Target, a bacterial DUF2283 domain-containing protein: MKVFYDNEVDAAYIKFSNKKPSQVLELSDGFNVDVNEKKEIIGLEILDASKRIPLDSLFNWAIDKKQFITKRKSA

Starting binder, a nanobody numbered sequentially along its chain: EVQLVESGGGLVQAGGSLRLFCAASGFTISDDDFAWLRQAPGKRREWVALISSSGSTQYADSVKDRFTISRDNAKNTVSLQMNSLKPEDTAIYFCARYTKPNFELWGQGTQVTVSS

Predicted starting complex, target first:
């Protein structure tokens, strides 16, 4: 999972997969989910991000060491 | 060589209308997403409107129902129709290609000034 934030335009993207999206699920204006043909989540798009979420929440995350350490080592 | 150029800005009275144009050169827009953003004095750029390659549109709350983004793939342009303009719409307006997660190919912008 990669988190992108562009502080010049206040836009965030949470990327879950390097696969190319085939569809966009529009939850609301400026809040979209990219999916592939199998409906797997590719990414989450948030425009006007500071108006929609506390930005600290985007950059503060906790890892369960058992689960996430094992998954990250398989890169 | 590959660029976007904005035009159509100017001075307008509150309640008036303007149409902005974004002309692409060096590439064909048909497969790309585009956005309009604006920057008021002393503020960051803010997203205004987004149009996908399929023609789907989204708008910031502050301009919804007043602004319309559109594209003309044959003329290789993206445009922004701005109606019911307010003084708070005063800003430099930028067009950008949106290749998630990046905004790219920024033009130099076109000034829109709305007077009371």
């Amino acid at each position: 999972m990669k988190v992108f934030y562009d502080n010049e335009v206040d836009a965030a993207y949470i990327k879950f997969s390097n696969k190319k999206p085939s569809q966009v699920l529009e939850l609301s204006d400026g809040f979209n989910v990219d999916v592939n043909e199998k409906k797997e989540i590719i990414g989450l798009e948030i425009l006007d991000a500071s108006k929609r979420i506390p930005l600290d929440s985007l950059f503060n995350w906790a890892i369960d060491k058992k689960q996430f350490i094992t998954k990250r080592k398989s890169a | 060589e590959v660029q976007l150029v904005e035009s159509g800005g100017g001075l307008v009275q509150a309640g008036g209308s303007l149409r902005l144009f974004c002309a692409a050169s060096g590439f064909t827009i048909s497969d790309d997403d585009f956005a309009w953003l604006r920057q008021a004095p002393g503020k960051r750029r803010e997203w205004v409107a987004l149009i996908s390659s399929s023609g789907s549109t989204q708008y910031a709350d502050s301009v919804k129902d007043r602004f319309t983004i559109s594209r003309d793939n044959a003329k290789n342009t993206v445009s922004l129709q701005m109606n019911s303009l307010k003084p708070e719409d005063t800003a430099i307006y930028f067009c950008a290609r949106y290749t998630k997660p990046n905004f790219e190919l920024w033009g130099q912008g076109t000034q829109v000034t709305v007077s009371s």

The site is a set of target strands and loops, with hydrophobic V9, A11 and L47, aromatic F4 and Y13, and acidic E26, D29, D34 and E45. The binder meets it through CDR2, CDR3 and nearby framework residues. All structures and binding changes here come from computer prediction, not measurement.

## Mutant 1

Q: What does Q58F, in the binder's CDR2, do?

A: It is expected to reduce affinity. Q58 lies against target D29 and hydrogen-bonds to N32 and the G30 backbone. Phenylalanine cannot make these bonds, a plausible reason why the mutant has no reliable pose.

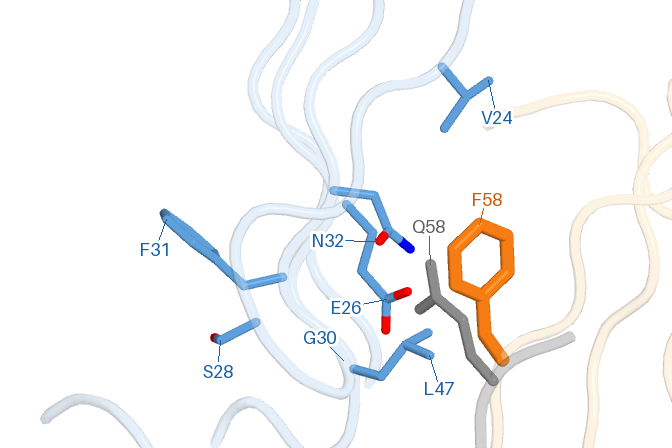
Q58F near target E26, G30, N32 and L47, with the old side chain gray, the new one orange and target residues blue. Each close-up shows one of several predicted models, with close polar atoms joined by dashes; only those that persist from model to model count as bonds in the text.

## Mutant 2

Q: How does Q58N compare?

A: It ranks lower than the start, and its placement is uncertain. Asparagine keeps the amide but is shorter, so it may not reach target G30 and N32.

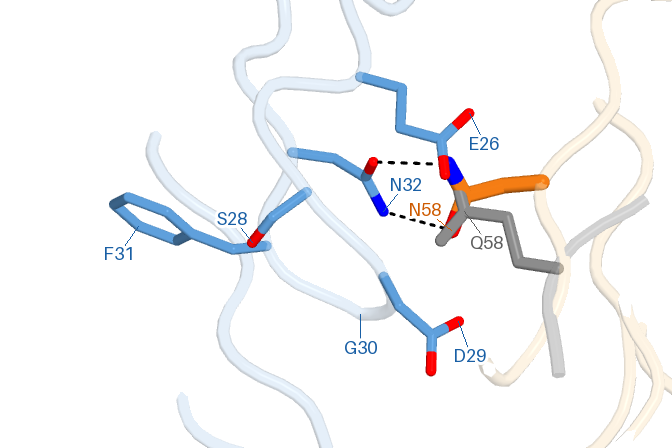
Q58N beside target D29, G30 and N32.

## Mutant 3

Q: What follows from L50F and Y59R in CDR2, with Y98G in CDR3?

A: The mutant ranks lower, with no dependable pose. Binder L50 only grazes target L47, and Y59 bonds to D29 through its backbone. Glycine removes Y98's packing and hydrogen bond with target E45, a possible cause that is not isolated here.

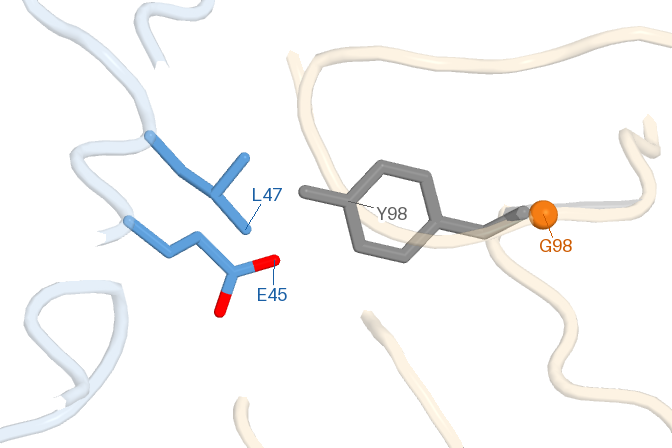
Y98G near target E45 and L47, with the mutant laid onto the earlier pose.

## Mutant 4

Q: How do L50R, S56G and Y59N, all in CDR2, fare?

A: Together they are expected to reduce affinity, so the start remains the running best. No convincing pose emerges. Glycine cannot keep S56's hydrogen bond to target E26, and arginine may sit poorly beside the target's hydrophobic L47.

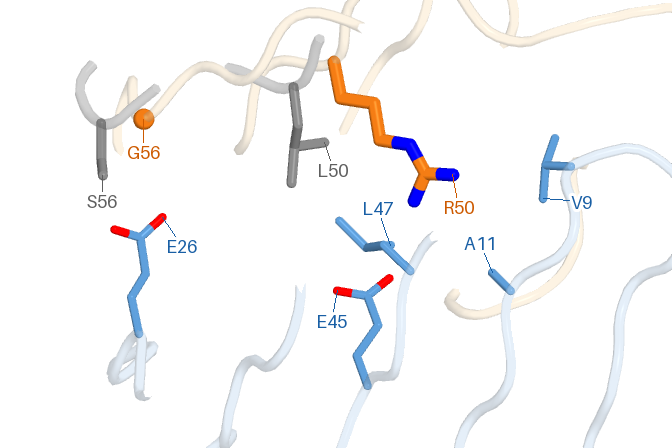
L50R and S56G with target V9, A11, E26, E45 and L47.

## Mutant 5

Q: What happens with S52Y and Q58W in CDR2, plus F103V in CDR3?

A: The mutant ranks far higher and becomes the running best. Binder S52 has no steady contact, whereas Y52 packs against target V24 and E45 and hydrogen-bonds to E45. W58 trades glutamine's bonds for one to E26 and rests against E26, N32 and L47. V103 keeps target V9, gives up A11 and L47, and bonds through its backbone to D6.

The pose shifts: framework W47 leaves target G30 and gains V9 and A11, while binder R44 and E46 lose their links to target N7 and K51. Large rings with polar groups seem to suit this mixed surface, though no single replacement can take the credit.

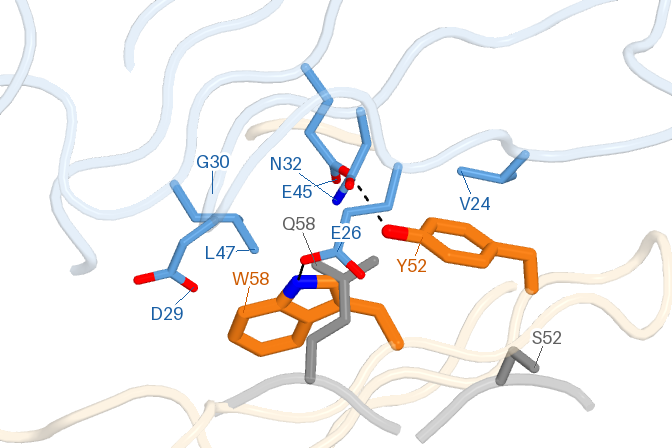
Q58W and S52Y among target V24, E26, N32, E45 and L47.

## Mutant 6

Q: What is the effect of E104T in CDR3?

A: The ranking is essentially unchanged, and the replacement is not kept. Neither side chain makes steady contact with the target.

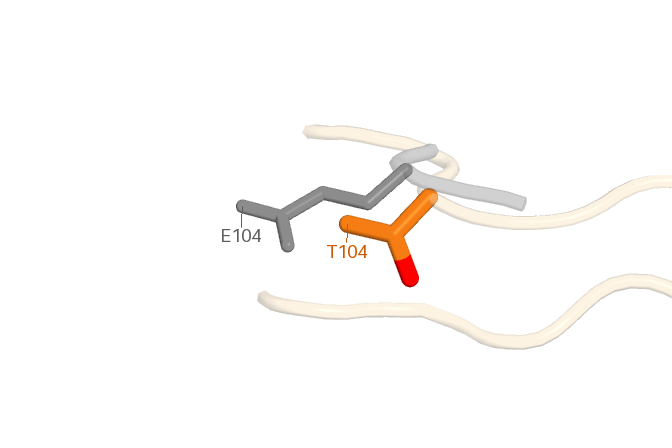
E104T, with no target residue close enough to draw.

## Mutant 7

Q: What does S54V, in CDR2, do?

A: It is expected to enhance affinity and joins the running best. Serine touches target S22, while valine reaches both S22 and Q23. Its branched side chain probably covers this stretch of strand more fully.

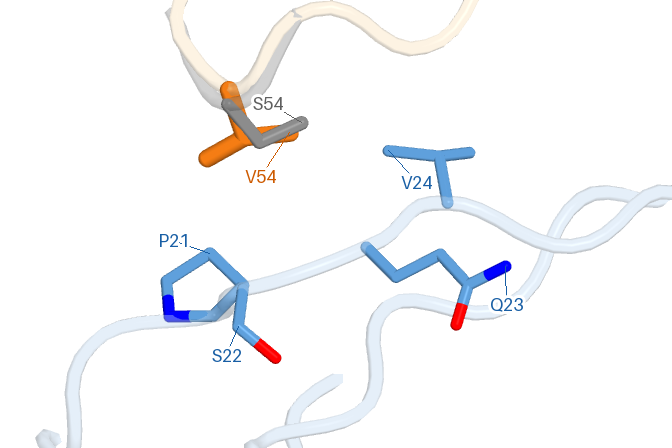
S54V beside target P21, S22, Q23 and V24.

## Mutant 8

Q: How do L50I, Y52R and P101Q perform together?

A: They rank far lower than the running best. Binder I50 still touches target L47. R52 forms a salt bridge with E45 but loses tyrosine's packing there and its bond to N32. In CDR3, P101 nestles against target F4, Y5, A11, A12 and Y13, whereas glutamine keeps only F4. Binder V54 and S56 also lose contacts. The salt bridge apparently cannot make up for so much lost fit.

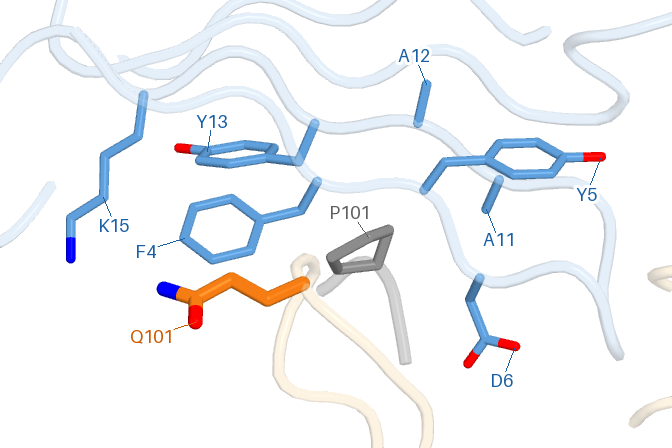
P101Q near target F4, Y5, A11, A12 and Y13.

## Mutant 9

Q: What about L50D, Y98D and K100R?

A: This combination is expected to reduce affinity sharply, and no trustworthy pose is found. The aspartates put negative charge where the binder meets hydrophobic L47 and acidic E45 of the target, which is probably unfavorable. Arginine keeps the charge that K100 pairs with target D34, but its own effect cannot be separated.

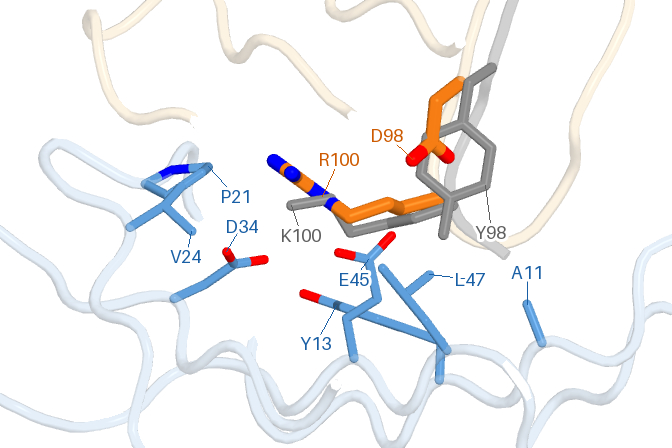
K100R and Y98D near target Y13, D34, E45 and L47.

## Mutant 10

Q: Where do V54L, Y59L and Y98N rank?

A: Far lower than the running best. Binder L54 adds contact with target P21, and position 59 stays marginal. N98 retains the hydrogen bond to target E45 but loses the packing. Binder K100 gains packing on E45, while Y52, S56 and P101 lose some of theirs. The ring at 98 may matter beyond its bond, though the other replacements could contribute.

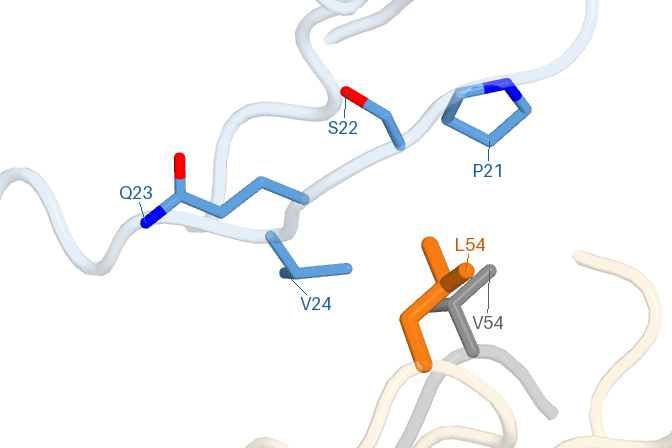
V54L beside target P21, S22, Q23 and V24.

## Mutant 11

Q: What does F34M, in the binder's CDR1, change?

A: Expected affinity stays about level, and the running best stands. Neither residue steadily touches the target. Framework W106 loses a hydrogen bond to target E8, at no evident cost.

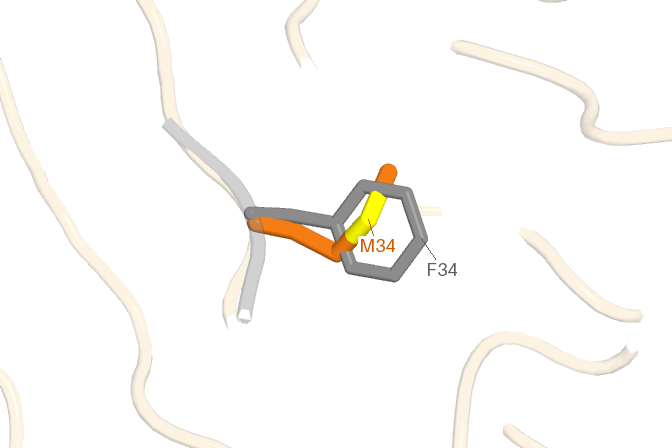
F34M, with no target residue near enough to show.

## Mutant 12

Q: How does W58K fare?

A: It ranks far lower. Lysine forms a salt bridge with target E26 and still touches L47, but loses tryptophan's packing against E26 and N32. Binder K64 loses its own bridge to E26 and S56 lets go of V24, although W47 gains a bond to D48. Given the phenylalanine and asparagine results, position 58 seems to favor a broad side chain that also hydrogen-bonds.

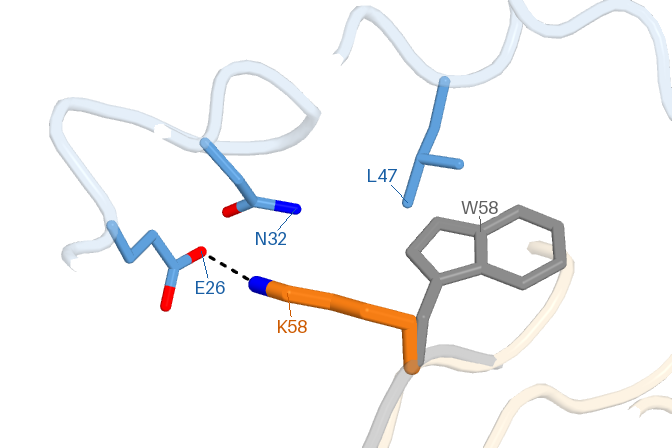
W58K near target E26, N32 and L47, with the old binder laid onto the new pose.

## Mutant 13

Q: What comes of D32Y and F34M in CDR1, with N102H in CDR3?

A: The mutant ranks higher, and all three replacements enter the running best. Binder positions 32 and 34 make no steady target contact, and H102, like asparagine, packs and hydrogen-bonds with target D6. Binder K100 gains packing on E45, while V103 and W106 lose bonds to D6 and E8. These contacts do not clearly explain the gain. F34M alone is neutral, which points tentatively to the other replacements.

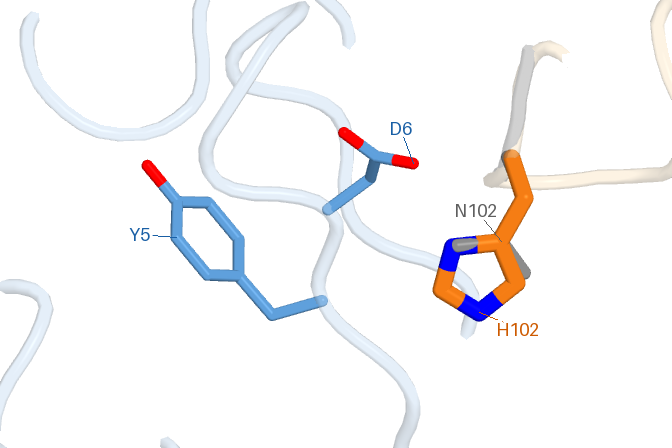
N102H beside target Y5 and D6.

## Mutant 14

Q: What results from L50P, Y52T and K100S?

A: A large reduction in affinity is expected, and the pose is unresolved. Threonine and serine are probably too short to replace binder Y52 at target V24, N32 and E45, or K100 at Y13, D34 and E45. Proline may also distort the binder strand facing target L47.

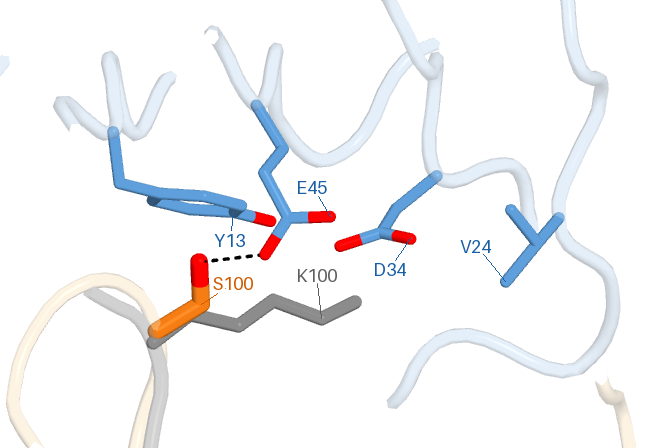
K100S near target Y13, V24, D34 and E45.

## Mutant 15

Q: How does I29V, in CDR1, compare?

A: It ranks about the same and is not carried forward. Binder position 29 has no lasting target contact with either side chain.

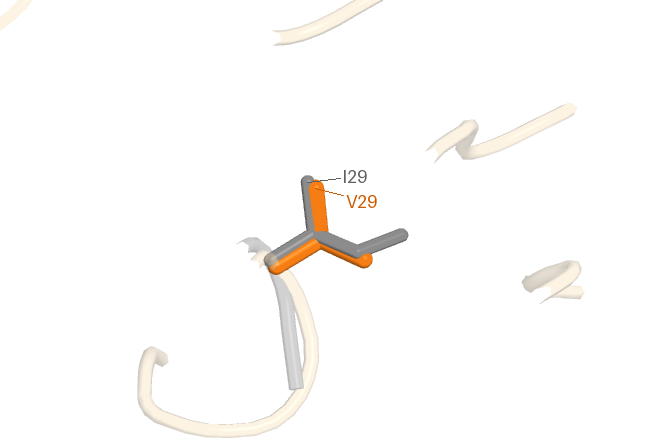
I29V, with no target residue within drawing range.

## Mutant 16

Q: What do Y52G, S56D and Y98N do?

A: They rank far lower and leave no credible pose. Both binder tyrosines that pack against target E45 are gone. Aspartate also replaces the serine that bonds to the backbone of target V24, bringing negative charge near acidic E26. Any of these could contribute.

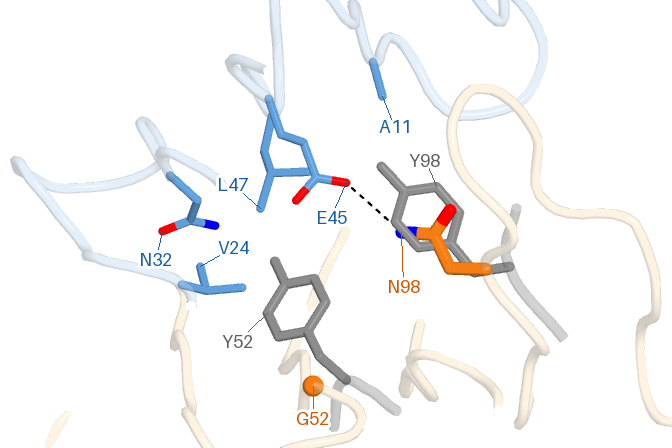
Y52G and Y98N near target V24, N32, E45 and L47.

## Mutant 17

Q: What is the effect of K100M?

A: It is expected to reduce affinity greatly. Methionine still packs against target Y13 and E45 and touches D34, but cannot form lysine's salt bridge with D34. Because this replacement is made alone, it suggests that positive charge matters here.

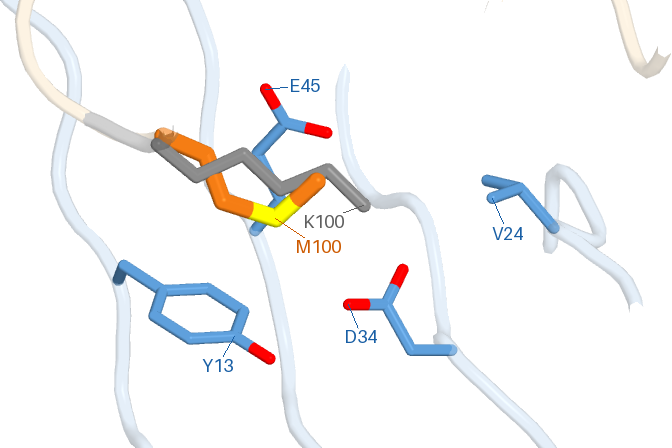
K100M near target Y13, V24, D34 and E45.

## What the target wants

The best design overall is mutant 13, which ranks far higher than the start and has a confidently predicted interface. It carries D32Y, F34M, S52Y, S54V, Q58W, N102H and F103V.

Final sequence: EVQLVESGGGLVQAGGSLRLFCAASGFTISDYDMAWLRQAPGKRREWVALIYSVGSTWYADSVKDRFTISRDNAKNTVSLQMNSLKPEDTAIYFCARYTKPHVELWGQGTQVTVSS

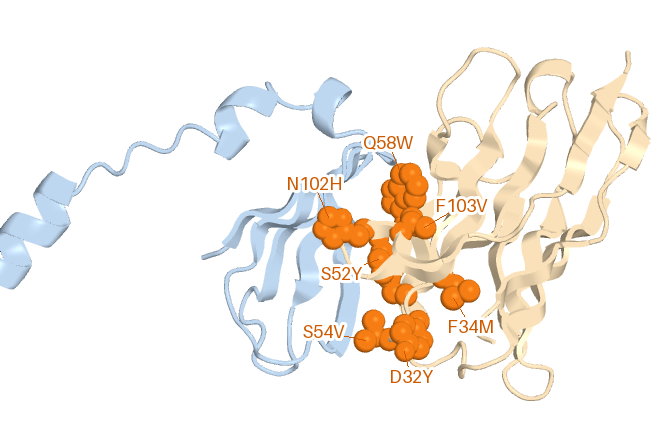
The final complex, with the target pale blue, the binder pale orange and side chains that differ from the start as orange spheres.

The predictions favor lysine at binder position 100 to pair with target D34, tryptophan at 58 to cover and bond with E26, and valine at 54 against S22 and Q23. Single replacements support each of these choices.

Evidence from combined replacements favors tyrosines at binder 52 and 98 around target E45, and compact proline at 101 against F4 and Y13. In the final model, binder L37, W47, L50, V103 and W106 supply hydrophobic contact around target V9, A11 and L47, while S56 and H102 hydrogen-bond to V24 and D6.

The predictions argue against shrinking the tyrosines, removing the charge at 100, or placing charge beside target L47 at position 50. Although the site is acidic, trading a well-packed ring for a salt bridge also fares poorly. This target appears to want close packing and polar bonding together.